The target is a cupredoxin-like protein from Gammaproteobacteria, possibly a single domain of it: MSTRMIRIFAFAAACVAVAAQADELPAYKLTVTDAGFEPSTLEVTAGQRFRLDVTNASKAPIEFESKPLKKEKIIAAGASTTLEFQALKPGGYKFVNEFRETEKAGQGEIVAH

The starting antibody Fv, with its heavy chain (HC) and light chain (LC) each numbered sequentially: VH: QVQLQQSGPGLVKPSGTLSLTCAVSGASLTEELYWSWVRQSPGRGLEWIGGILSSGSPYYSPSLKSRVTMSVDQPKNQFSLHLTSVTAADTAVYYCARLKRRDNYWGQGTLVTVSS VL: DIQLTQSPSSLSVSVGDRVTITCRASQAINKNLAWYQQKPGKAPKLLLYAASNLQSGVPSRFSGSGSGTDFTLTISSLQPEDFATYYCQHHGVYVFFGGGTKVEIK

The predicted pose of the binder on its target:
């Protein structure tokens, strides 16, 4: 029972593990308010692919933009989106709200370590 | 290359509605982008009328918002401007534009005259 | 609501002159300001963004400075092709233009 169930669950777990590995990508949250990015510094694990769930809780559209990460996405007021990122080398990766890029409130950084 | 091609009538009667369309090529309006209308009259400089997301969410100049409607037709890859209750003060060259720093593109301009 | 006031409204200058145009915002806008050049019969052309960043293909004789409310466009040595009207613009979701500065070459 346990050995045969382990083999059946191991095959199903392998199929589940493939789907679970896709579903188990670390997901980080980023919220945008009129005051800026929360958090303004987001820490992620280096060397590991990840997802970023961005919610625009401000009253205006934003444009998430990061030149080092090659990401650019407009997010309407009250909307959310999920961005996927390749594994990062250790370091800092700046991002902005392009509509407010010269303001501290429009600036942020992903730190991988 | 992104190109913006304007169309619409160049003559509008007072109290009527000004209607212009901007056809986009080289970019798809299924991508969420921000598009603008700008006008310029002989006695005035440039005036931003409003902007609209490809998804159809509009943002209007405070001075014009009571008379302005913008829309997006994603299947036709077009966005449009409607300005109601026009007077001679609305006579201007109208531009559609994308005003992002690296993607700064302007339509050819349409002179719209408000006259009987 | 942001109002942008440009000075001067016009000037007459000679080739080789240093030209300075100012733009004042009614409230602080950090560096969210762009400069445009417009020649007769043409749409405006972006010169500078974020107060001081030169757009690709714009000659280095154009420069910009400022933060907060006071901004300056400088042409270090005016060329014949620089005859145009110049506009400042607040960059954001809501956009505002200055009244323009007409640069006439003597």
């Amino acid at each position: 029972m346990s050995t045969r169930m382990i083999r059946i669950f191991a095959f199903a777990a392998a199929c589940v593990a493939v789907a679970a590995q896709a579903d188990e990508l670390p997901a980080y949250k980023l919220t945008v308010t009129d005051a800026g990015f929360e958090p303004s510094t987001l820490e992620v694990t280096a060397g590991q692919r990840f997802r970023l769930d961005v919610t625009n809780a401000s009253k205006a559209p934003i444009e998430f933009e990061s030149k080092p990460l090659k990401k650019e996405k407009i997010i309407a007021a009250g909307a959310s989106t999920t961005l996927e990122f390749q594994a990062l080398k250790p370091g800092g990766y700046k991002f902005v709200n392009e509509f407010r890029e010269t303001e501290k409130a429009g600036q942020g950084e992903i730190v991988a370590h | 290359q992104v190109q913006l091609q304007q169309s619409g009538p160049g003559l509008v009667k007072p109290s009527g509605t000004l209607s212009l369309t901007c056809a986009v090529s080289g970019a798809s309006l299924t991508e969420e982008l921000y598009w603008s209308w700008v006008r310029q009259s002989p006695g005035r400089g440039l005036e931003w009328i409003g902007g609209i997301l490809s998804s159809g969410s509009p943002y209007y100049s405070p001075s014009l918002k009571s008379r302005v409607t913008m829309s997006v037709d994603q299947p036709k890859n077009q966005f449009s401007l409607h300005l109601t209750s026009v007077t001679a003060a609305d006579t201007a060259v109208y531009y559609c534009a994308r005003l992002k720093r690296r993607d700064n593109y302007w339509g050819q301009g349409t002179l719209v005259t408000v006259s009987s | 609501d942001i109002q942008l006031t440009q000075s001067p409204s016009s000037l007459s200058v000679s080739v080789g002159d240093r030209v300075t145009i100012t733009c004042r915002a009614s409230q602080a806008i950090n560096k969210n300001l762009a400069w445009y050049q417009q020649k007769p019969g043409k749409a405006p052309k972006l010169l500078l963004y974020a107060a001081s960043n030169l757009q690709s293909g714009v000659p280095s004789r154009f420069s910009g400075s400022g933060s907060g409310t006071d901004f300056t466009l400088t042409i270090s040595s005016l060329q014949p092709e620089d005859f145009a009207t110049y506009y400042c613009q607040h960059h954001g979701v809501y956009v505002f233009f200055g009244g323009g500065t007409k640069v006439e070459i003597k």

All structures and effects described here are computed, and none has been confirmed by experiment.

The first step changes HC tyrosine 34 to glutamate, in CDR-H1, where the ring rests against target Phe99. The variant ranks worse. Glu34 touches target Ile74 and Phe99 but lies near target Glu63, and HC Arg102 loses its salt bridge to target Glu65. Pairing two negative charges probably adds to the cost of losing the ring.

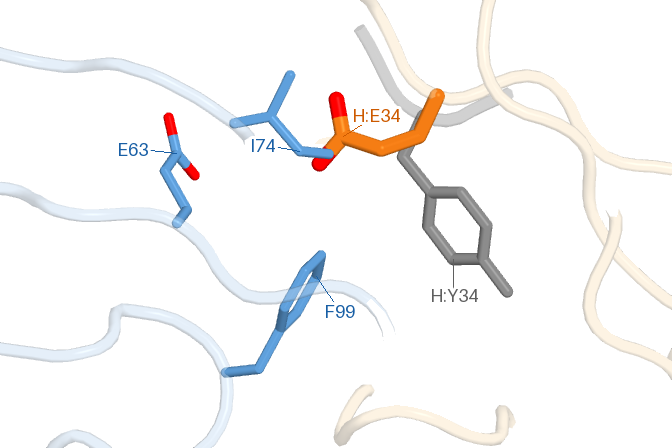
HC tyrosine 34 to glutamate near target Glu63, Ile74 and Phe99, with the old side chain gray, the new one orange and the target blue. Throughout, dashed lines are the polar contacts of just the one model drawn; the text counts only contacts that most of the models share.

Step 2 returns to the starting sequence and changes HC leucine 53 to arginine. This CDR-H2 leucine lies against target Pro61 and Ala76. The edit is expected to hurt badly. No reliable binding arrangement emerges, so new contacts cannot be read, but a long, charged side chain plausibly suits this nonpolar patch poorly.

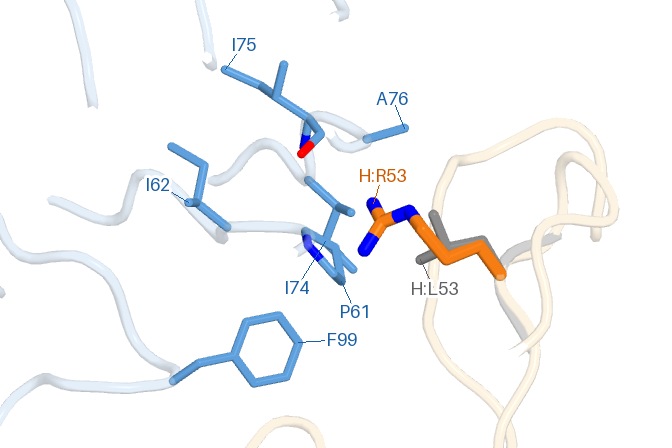
HC leucine 53 to arginine, overlaid on the earlier pose near target Pro61, Ile74 and Ala76.

In CDR-L2, LC alanine 50 only grazes target Glu101 and Thr102. Step 3, alanine 50 to glutamine, comes out far behind in the prediction. The glutamine gains a hydrogen bond to target Glu101, but HC Tyr34 leaves target Phe99, HC Leu53 leaves target Pro61, and HC Arg102 loses its salt bridge. The larger residue may push the antibody out of register.

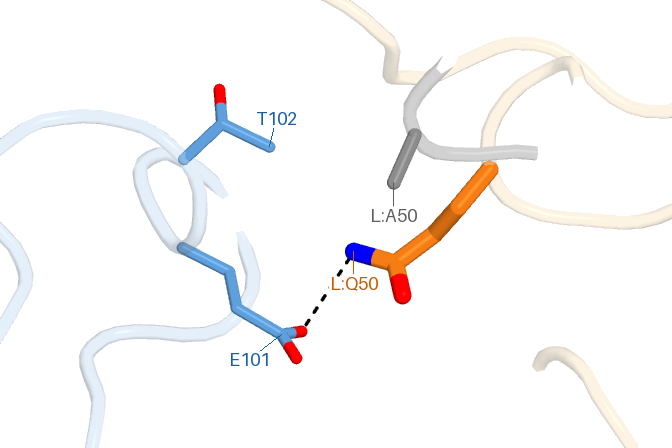
LC alanine 50 to glutamine beside target Glu101 and Thr102.

Step 4 takes LC valine 93 to isoleucine, at a CDR-L3 position that sits against target Pro61 and Phe99. The result ranks much worse. Isoleucine touches the same two residues, so the contacts leave the drop unexplained; there may be little room for an extra carbon.

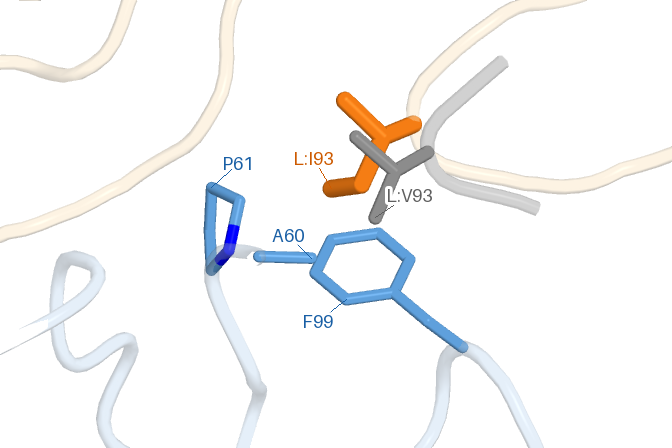
LC valine 93 to isoleucine among target Ala60, Pro61 and Phe99.

Step 5 revisits the HC contact with target Pro61 and Ala76, changing leucine 53 to isoleucine. This comes out behind in the prediction. Isoleucine keeps Ala76 but trades Pro61 for target Ile74, and LC Asn32 loses a backbone hydrogen bond. Since the two side chains are isomers, shape appears to matter here as well as hydrophobicity.

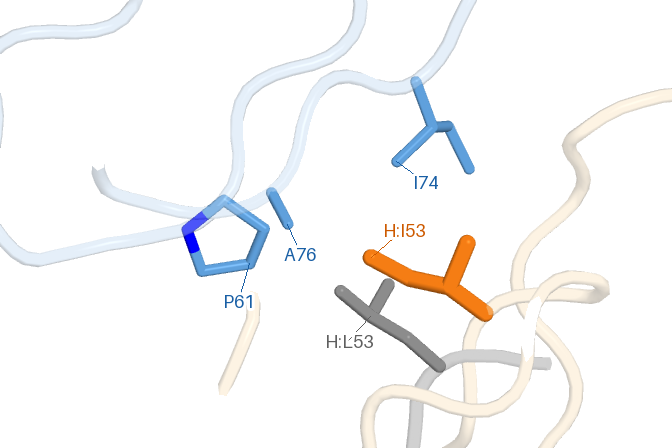
HC leucine 53 to isoleucine near target Pro61, Ile74 and Ala76.

Step 6 combines HC arginine 101 to isoleucine with LC histidine 91 to tyrosine. The CDR-H3 arginine forms salt bridges with target Glu65 and Glu101, and the CDR-L3 histidine hydrogen-bonds to target Glu98. The pair ranks better and becomes the working design. Ile101 makes little contact, while Tyr91 leans on target Glu101 and hydrogen-bonds to it. LC Asn32 gains bonds to the backbone of target Phe99 and Thr102, giving up one to Glu103. A better fit along this loop may outweigh the lost salt bridges, though neither edit can be credited alone.

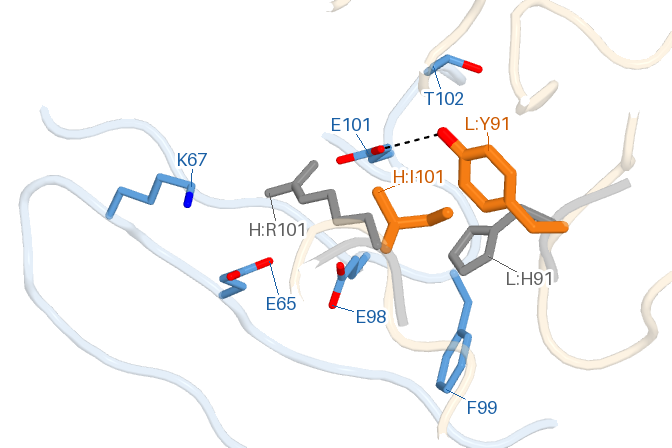
HC arginine 101 to isoleucine and LC histidine 91 to tyrosine, near target Glu65, Glu98 and Glu101.

On this new background, step 7 changes HC tyrosine 34 to arginine, removing the ring that meets target Phe99. It ranks far worse. Arg34 forms a salt bridge with target Glu63, makes a backbone hydrogen bond to Glu72 and touches Ile74, but HC Glu32 and Leu53 lose their packing partners. With both charges faring poorly, the position seems to depend more on tyrosine's fit than on electrostatics.

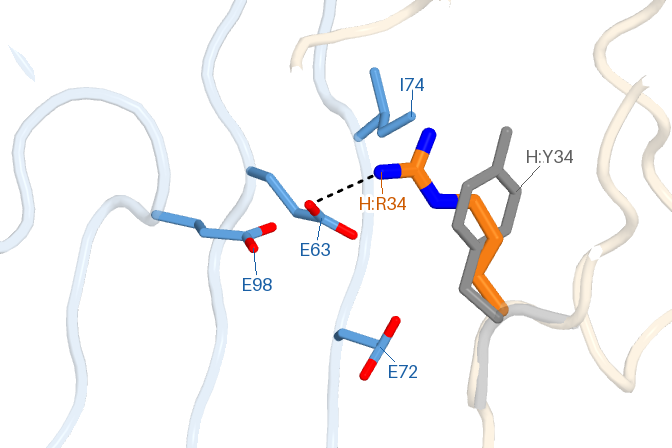
HC tyrosine 34 to arginine near target Glu63, Glu72 and Ile74, with the old binder overlaid on the new pose.

Nearby in CDR-H1, HC glutamate 32 lies against target Ile74. Step 8, glutamate 32 to arginine, is expected to hurt considerably. The arginine only brushes target Glu72, HC Lys100 loses its salt bridge to that residue, and HC Leu53 slides from target Pro61 and Ala76 to Ile74. The added positive charge apparently cannot repay this rearrangement, even on an acidic surface.

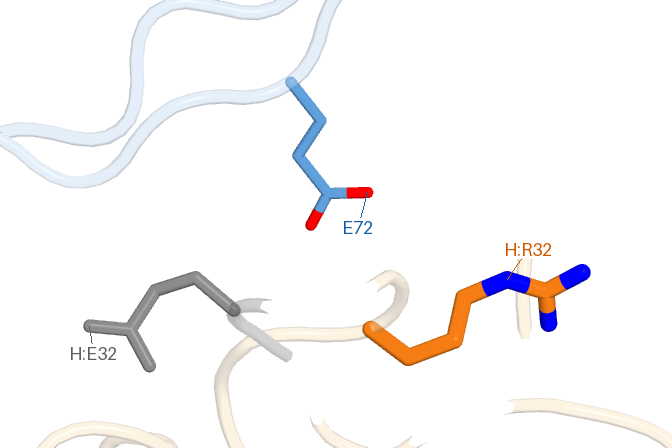
HC glutamate 32 to arginine near target Glu72, with the old binder overlaid on the new pose.

Step 9 changes HC tyrosine 34 to tryptophan, placing a different ring at the contact with target Phe99. The prediction puts it behind the working design. Tryptophan keeps Phe99 and also reaches target Pro61, so the contacts offer no clear reason. Its bulk may fit less comfortably than tyrosine's.

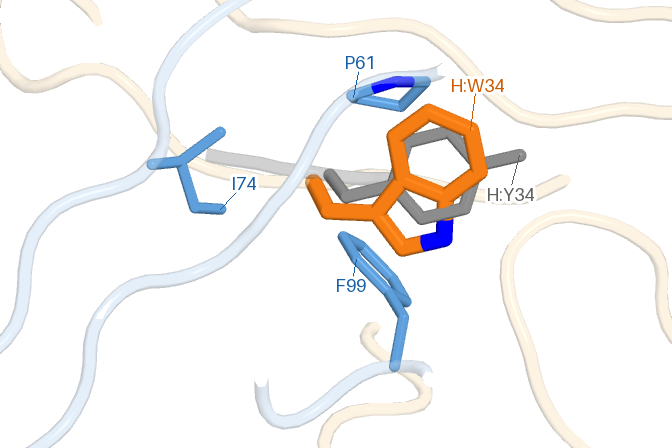
HC tyrosine 34 to tryptophan among target Pro61, Ile74 and Phe99.

In step 10 the edit is HC arginine 102 to lysine. This CDR-H3 arginine bridges to target Glu65 while pressing against the similarly charged target Lys67. The ranking is essentially unchanged, and arginine stays. Lysine has only marginal contact with Glu65, so losing an attraction and a repulsion together may roughly cancel.

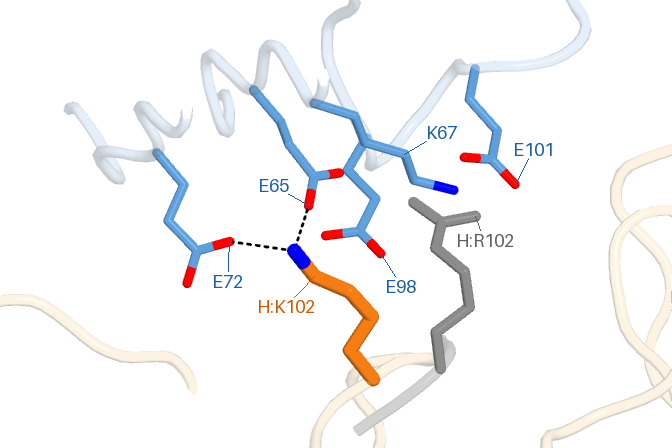
HC arginine 102 to lysine near target Glu65 and Lys67.

Step 11 changes LC glycine 92 to glutamate, where CDR-L3 just skims target Phe99. The variant comes out well behind in the prediction. The new carboxylate sits near target Glu103, LC Tyr91 loses its hydrogen bond to target Glu101, and LC Asn32 loses one to the backbone of target Thr102. Repulsion and the loss of glycine's compactness could both contribute.

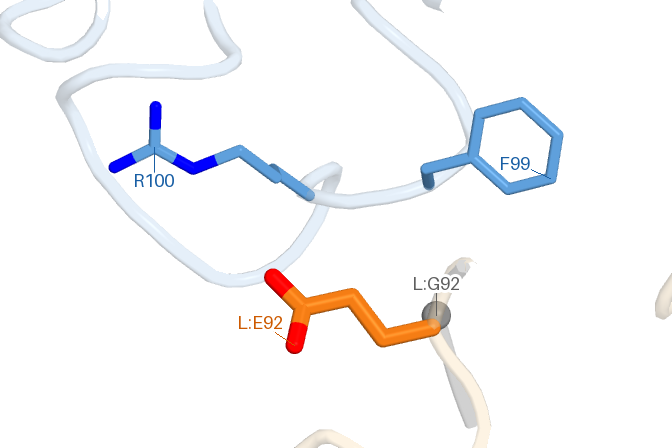
LC glycine 92 to glutamate beside target Phe99 and Arg100.

Step 12 pairs HC glutamate 32 to leucine with LC valine 93 to aspartate. The original residues touch target Ile74, and target Pro61 and Phe99, respectively. Together the edits rank far worse, and the modelled complex is too uncertain to interpret. A carboxylate against two nonpolar rings is a plausible cause, but the leucine may share responsibility.

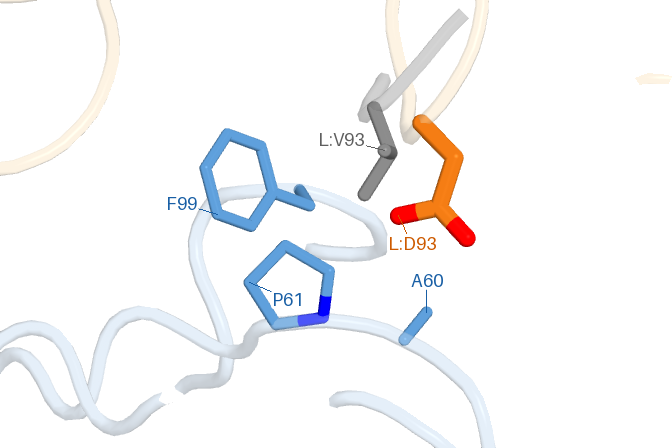
LC valine 93 to aspartate, overlaid on the earlier pose near target Ala60, Pro61 and Phe99.

Step 13 makes two edits, HC tyrosine 34 to alanine and LC tyrosine 91 to methionine, at the rings that engage target Phe99 and Glu101, respectively. The combination is expected to hurt. Ala34 merely grazes target Ile74, Met91 finds no lasting partner, and HC Lys100 and Arg102 both lose their salt bridges to target Glu65. Removing both rings probably loosens the interface, though their shares cannot be separated.

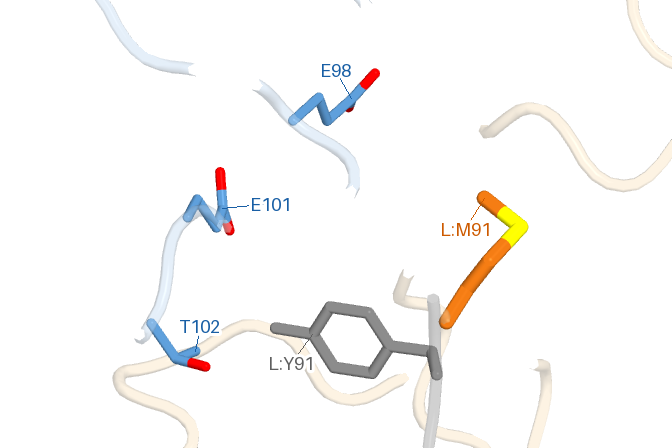
LC tyrosine 91 to methionine near target Glu98, Glu101 and Thr102.

In CDR-L1, LC asparagine 32 makes several hydrogen bonds with target Thr102 and one with the backbone of target Phe99. Step 14, asparagine 32 to serine, comes out ahead in the prediction and joins the working design. Serine keeps a hydrogen bond to Thr102, while the other bonds go and LC Asn30 and Lys31 each lose a contact. The contacts do not account for the gain; a smaller polar group may sit against the loop with less strain.

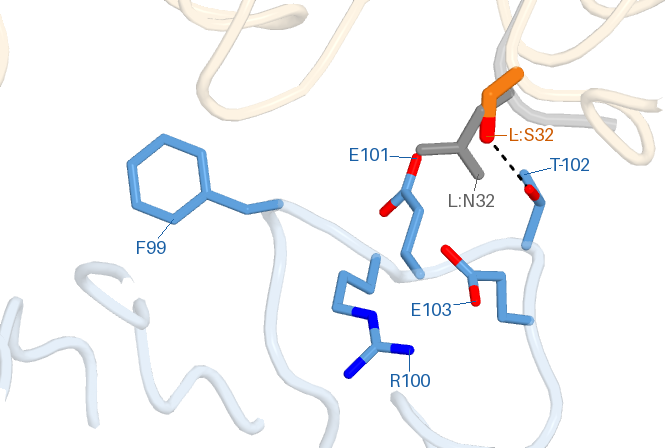
LC asparagine 32 to serine beside the target loop from Phe99 to Glu103.

Step 15 changes HC asparagine 104 to leucine, at a CDR-H3 position with no consistent target contact. The edit is expected to help and is carried forward. Leucine does not engage the target either, so any benefit is presumably indirect, perhaps through the shape of the loop or the packing between the antibody chains.

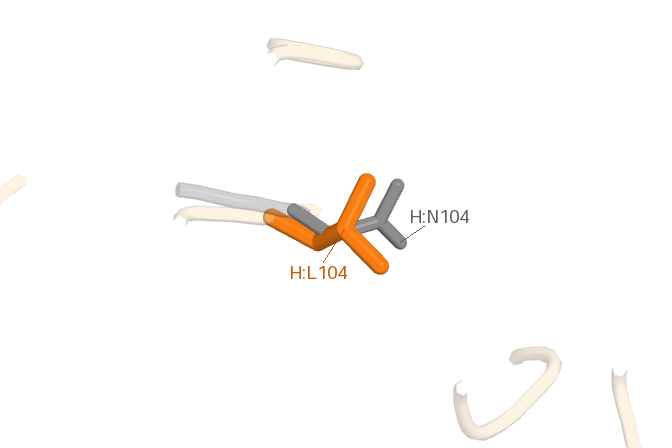
HC asparagine 104 to leucine, with no target residue close enough to draw.

Step 16 joins HC tyrosine 59 to phenylalanine with HC arginine 102 to lysine. The CDR-H2 tyrosine rests on target Pro61, and the arginine, still near target Lys67, now bridges to target Glu98 and Glu101. This pair ranks worse. Phe59 retains the proline contact, whereas Lys102 holds no stable contact. The lost bridges may matter, but lysine was neutral on an earlier background, and the missing tyrosine hydroxyl could also count.

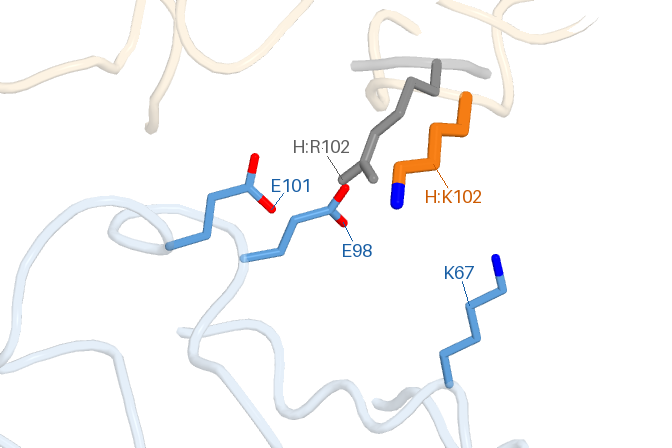
HC arginine 102 to lysine near target Lys67, Glu98 and Glu101.

Step 17 combines HC tyrosine 59 to glycine with LC isoleucine 29 to aspartate. The tyrosine covers target Pro61, while the CDR-L1 isoleucine scarcely reaches target Thr102. The prediction places this variant far behind. Neither replacement keeps a regular target contact. Glycine uncovers the proline and aspartate may unsettle CDR-L1, so either could be responsible.

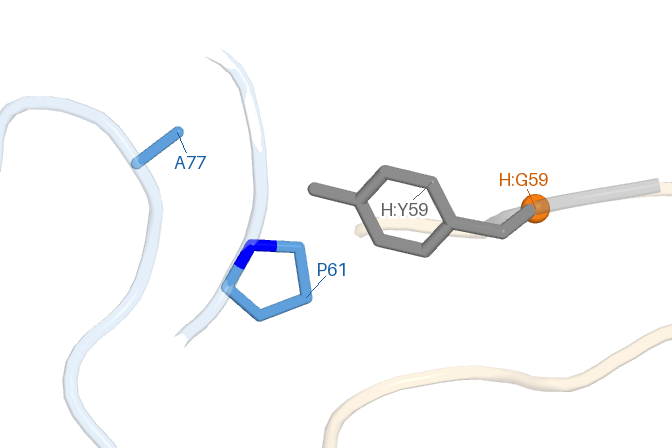
HC tyrosine 59 to glycine near target Pro61 and Ala77.

The best design carries HC arginine 101 to isoleucine, HC asparagine 104 to leucine, LC asparagine 32 to serine and LC histidine 91 to tyrosine. It ranks far better than the start, and its interface is predicted with confidence.

Its sequence is: VH: QVQLQQSGPGLVKPSGTLSLTCAVSGASLTEELYWSWVRQSPGRGLEWIGGILSSGSPYYSPSLKSRVTMSVDQPKNQFSLHLTSVTAADTAVYYCARLKIRDLYWGQGTLVTVSS VL: DIQLTQSPSSLSVSVGDRVTITCRASQAINKSLAWYQQKPGKAPKLLLYAASNLQSGVPSRFSGSGSGTDFTLTISSLQPEDFATYYCQHYGVYVFFGGGTKVEIK

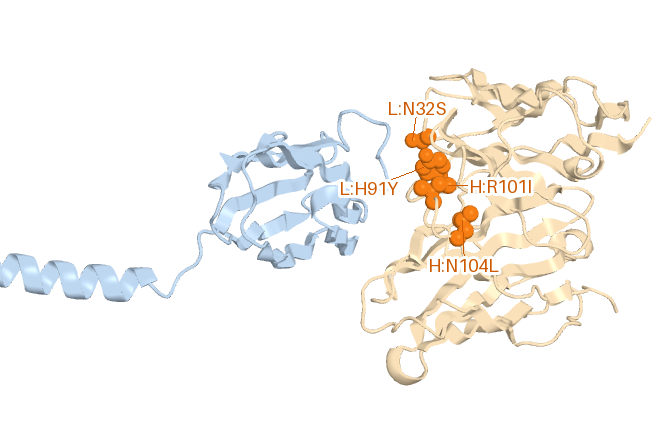
The final complex, with the target pale blue, the binder pale orange and the side chains that differ from the start as orange spheres.

For this target, the predictions favor closely fitted packing around Pro61, Ile74, Ala76 and Phe99. That means tyrosine at HC 34, leucine at HC 53 and valine at LC 93, where even similar side chains rank worse, along with HC Tyr59 on the proline and HC Glu32 against Ile74. The target's acidic patch is met by HC Lys100, which bridges to Glu63, Glu65, Glu72 and Glu98 in the final model, supported by HC Arg102. The loop bearing target Glu101 and Thr102 suits neutral hydrogen-bonding partners, a tyrosine at LC 91 and a small serine at LC 32. Leucine is preferred at HC 104, away from the contact surface.

The predictions disfavor charges at HC 34 and 53, arginine at HC 32, new acidic groups near the target's glutamates, and the larger residues tried at LC 50, 92 and 93. Above all, they argue against gaining one hydrogen bond or salt bridge at the expense of the surrounding packing.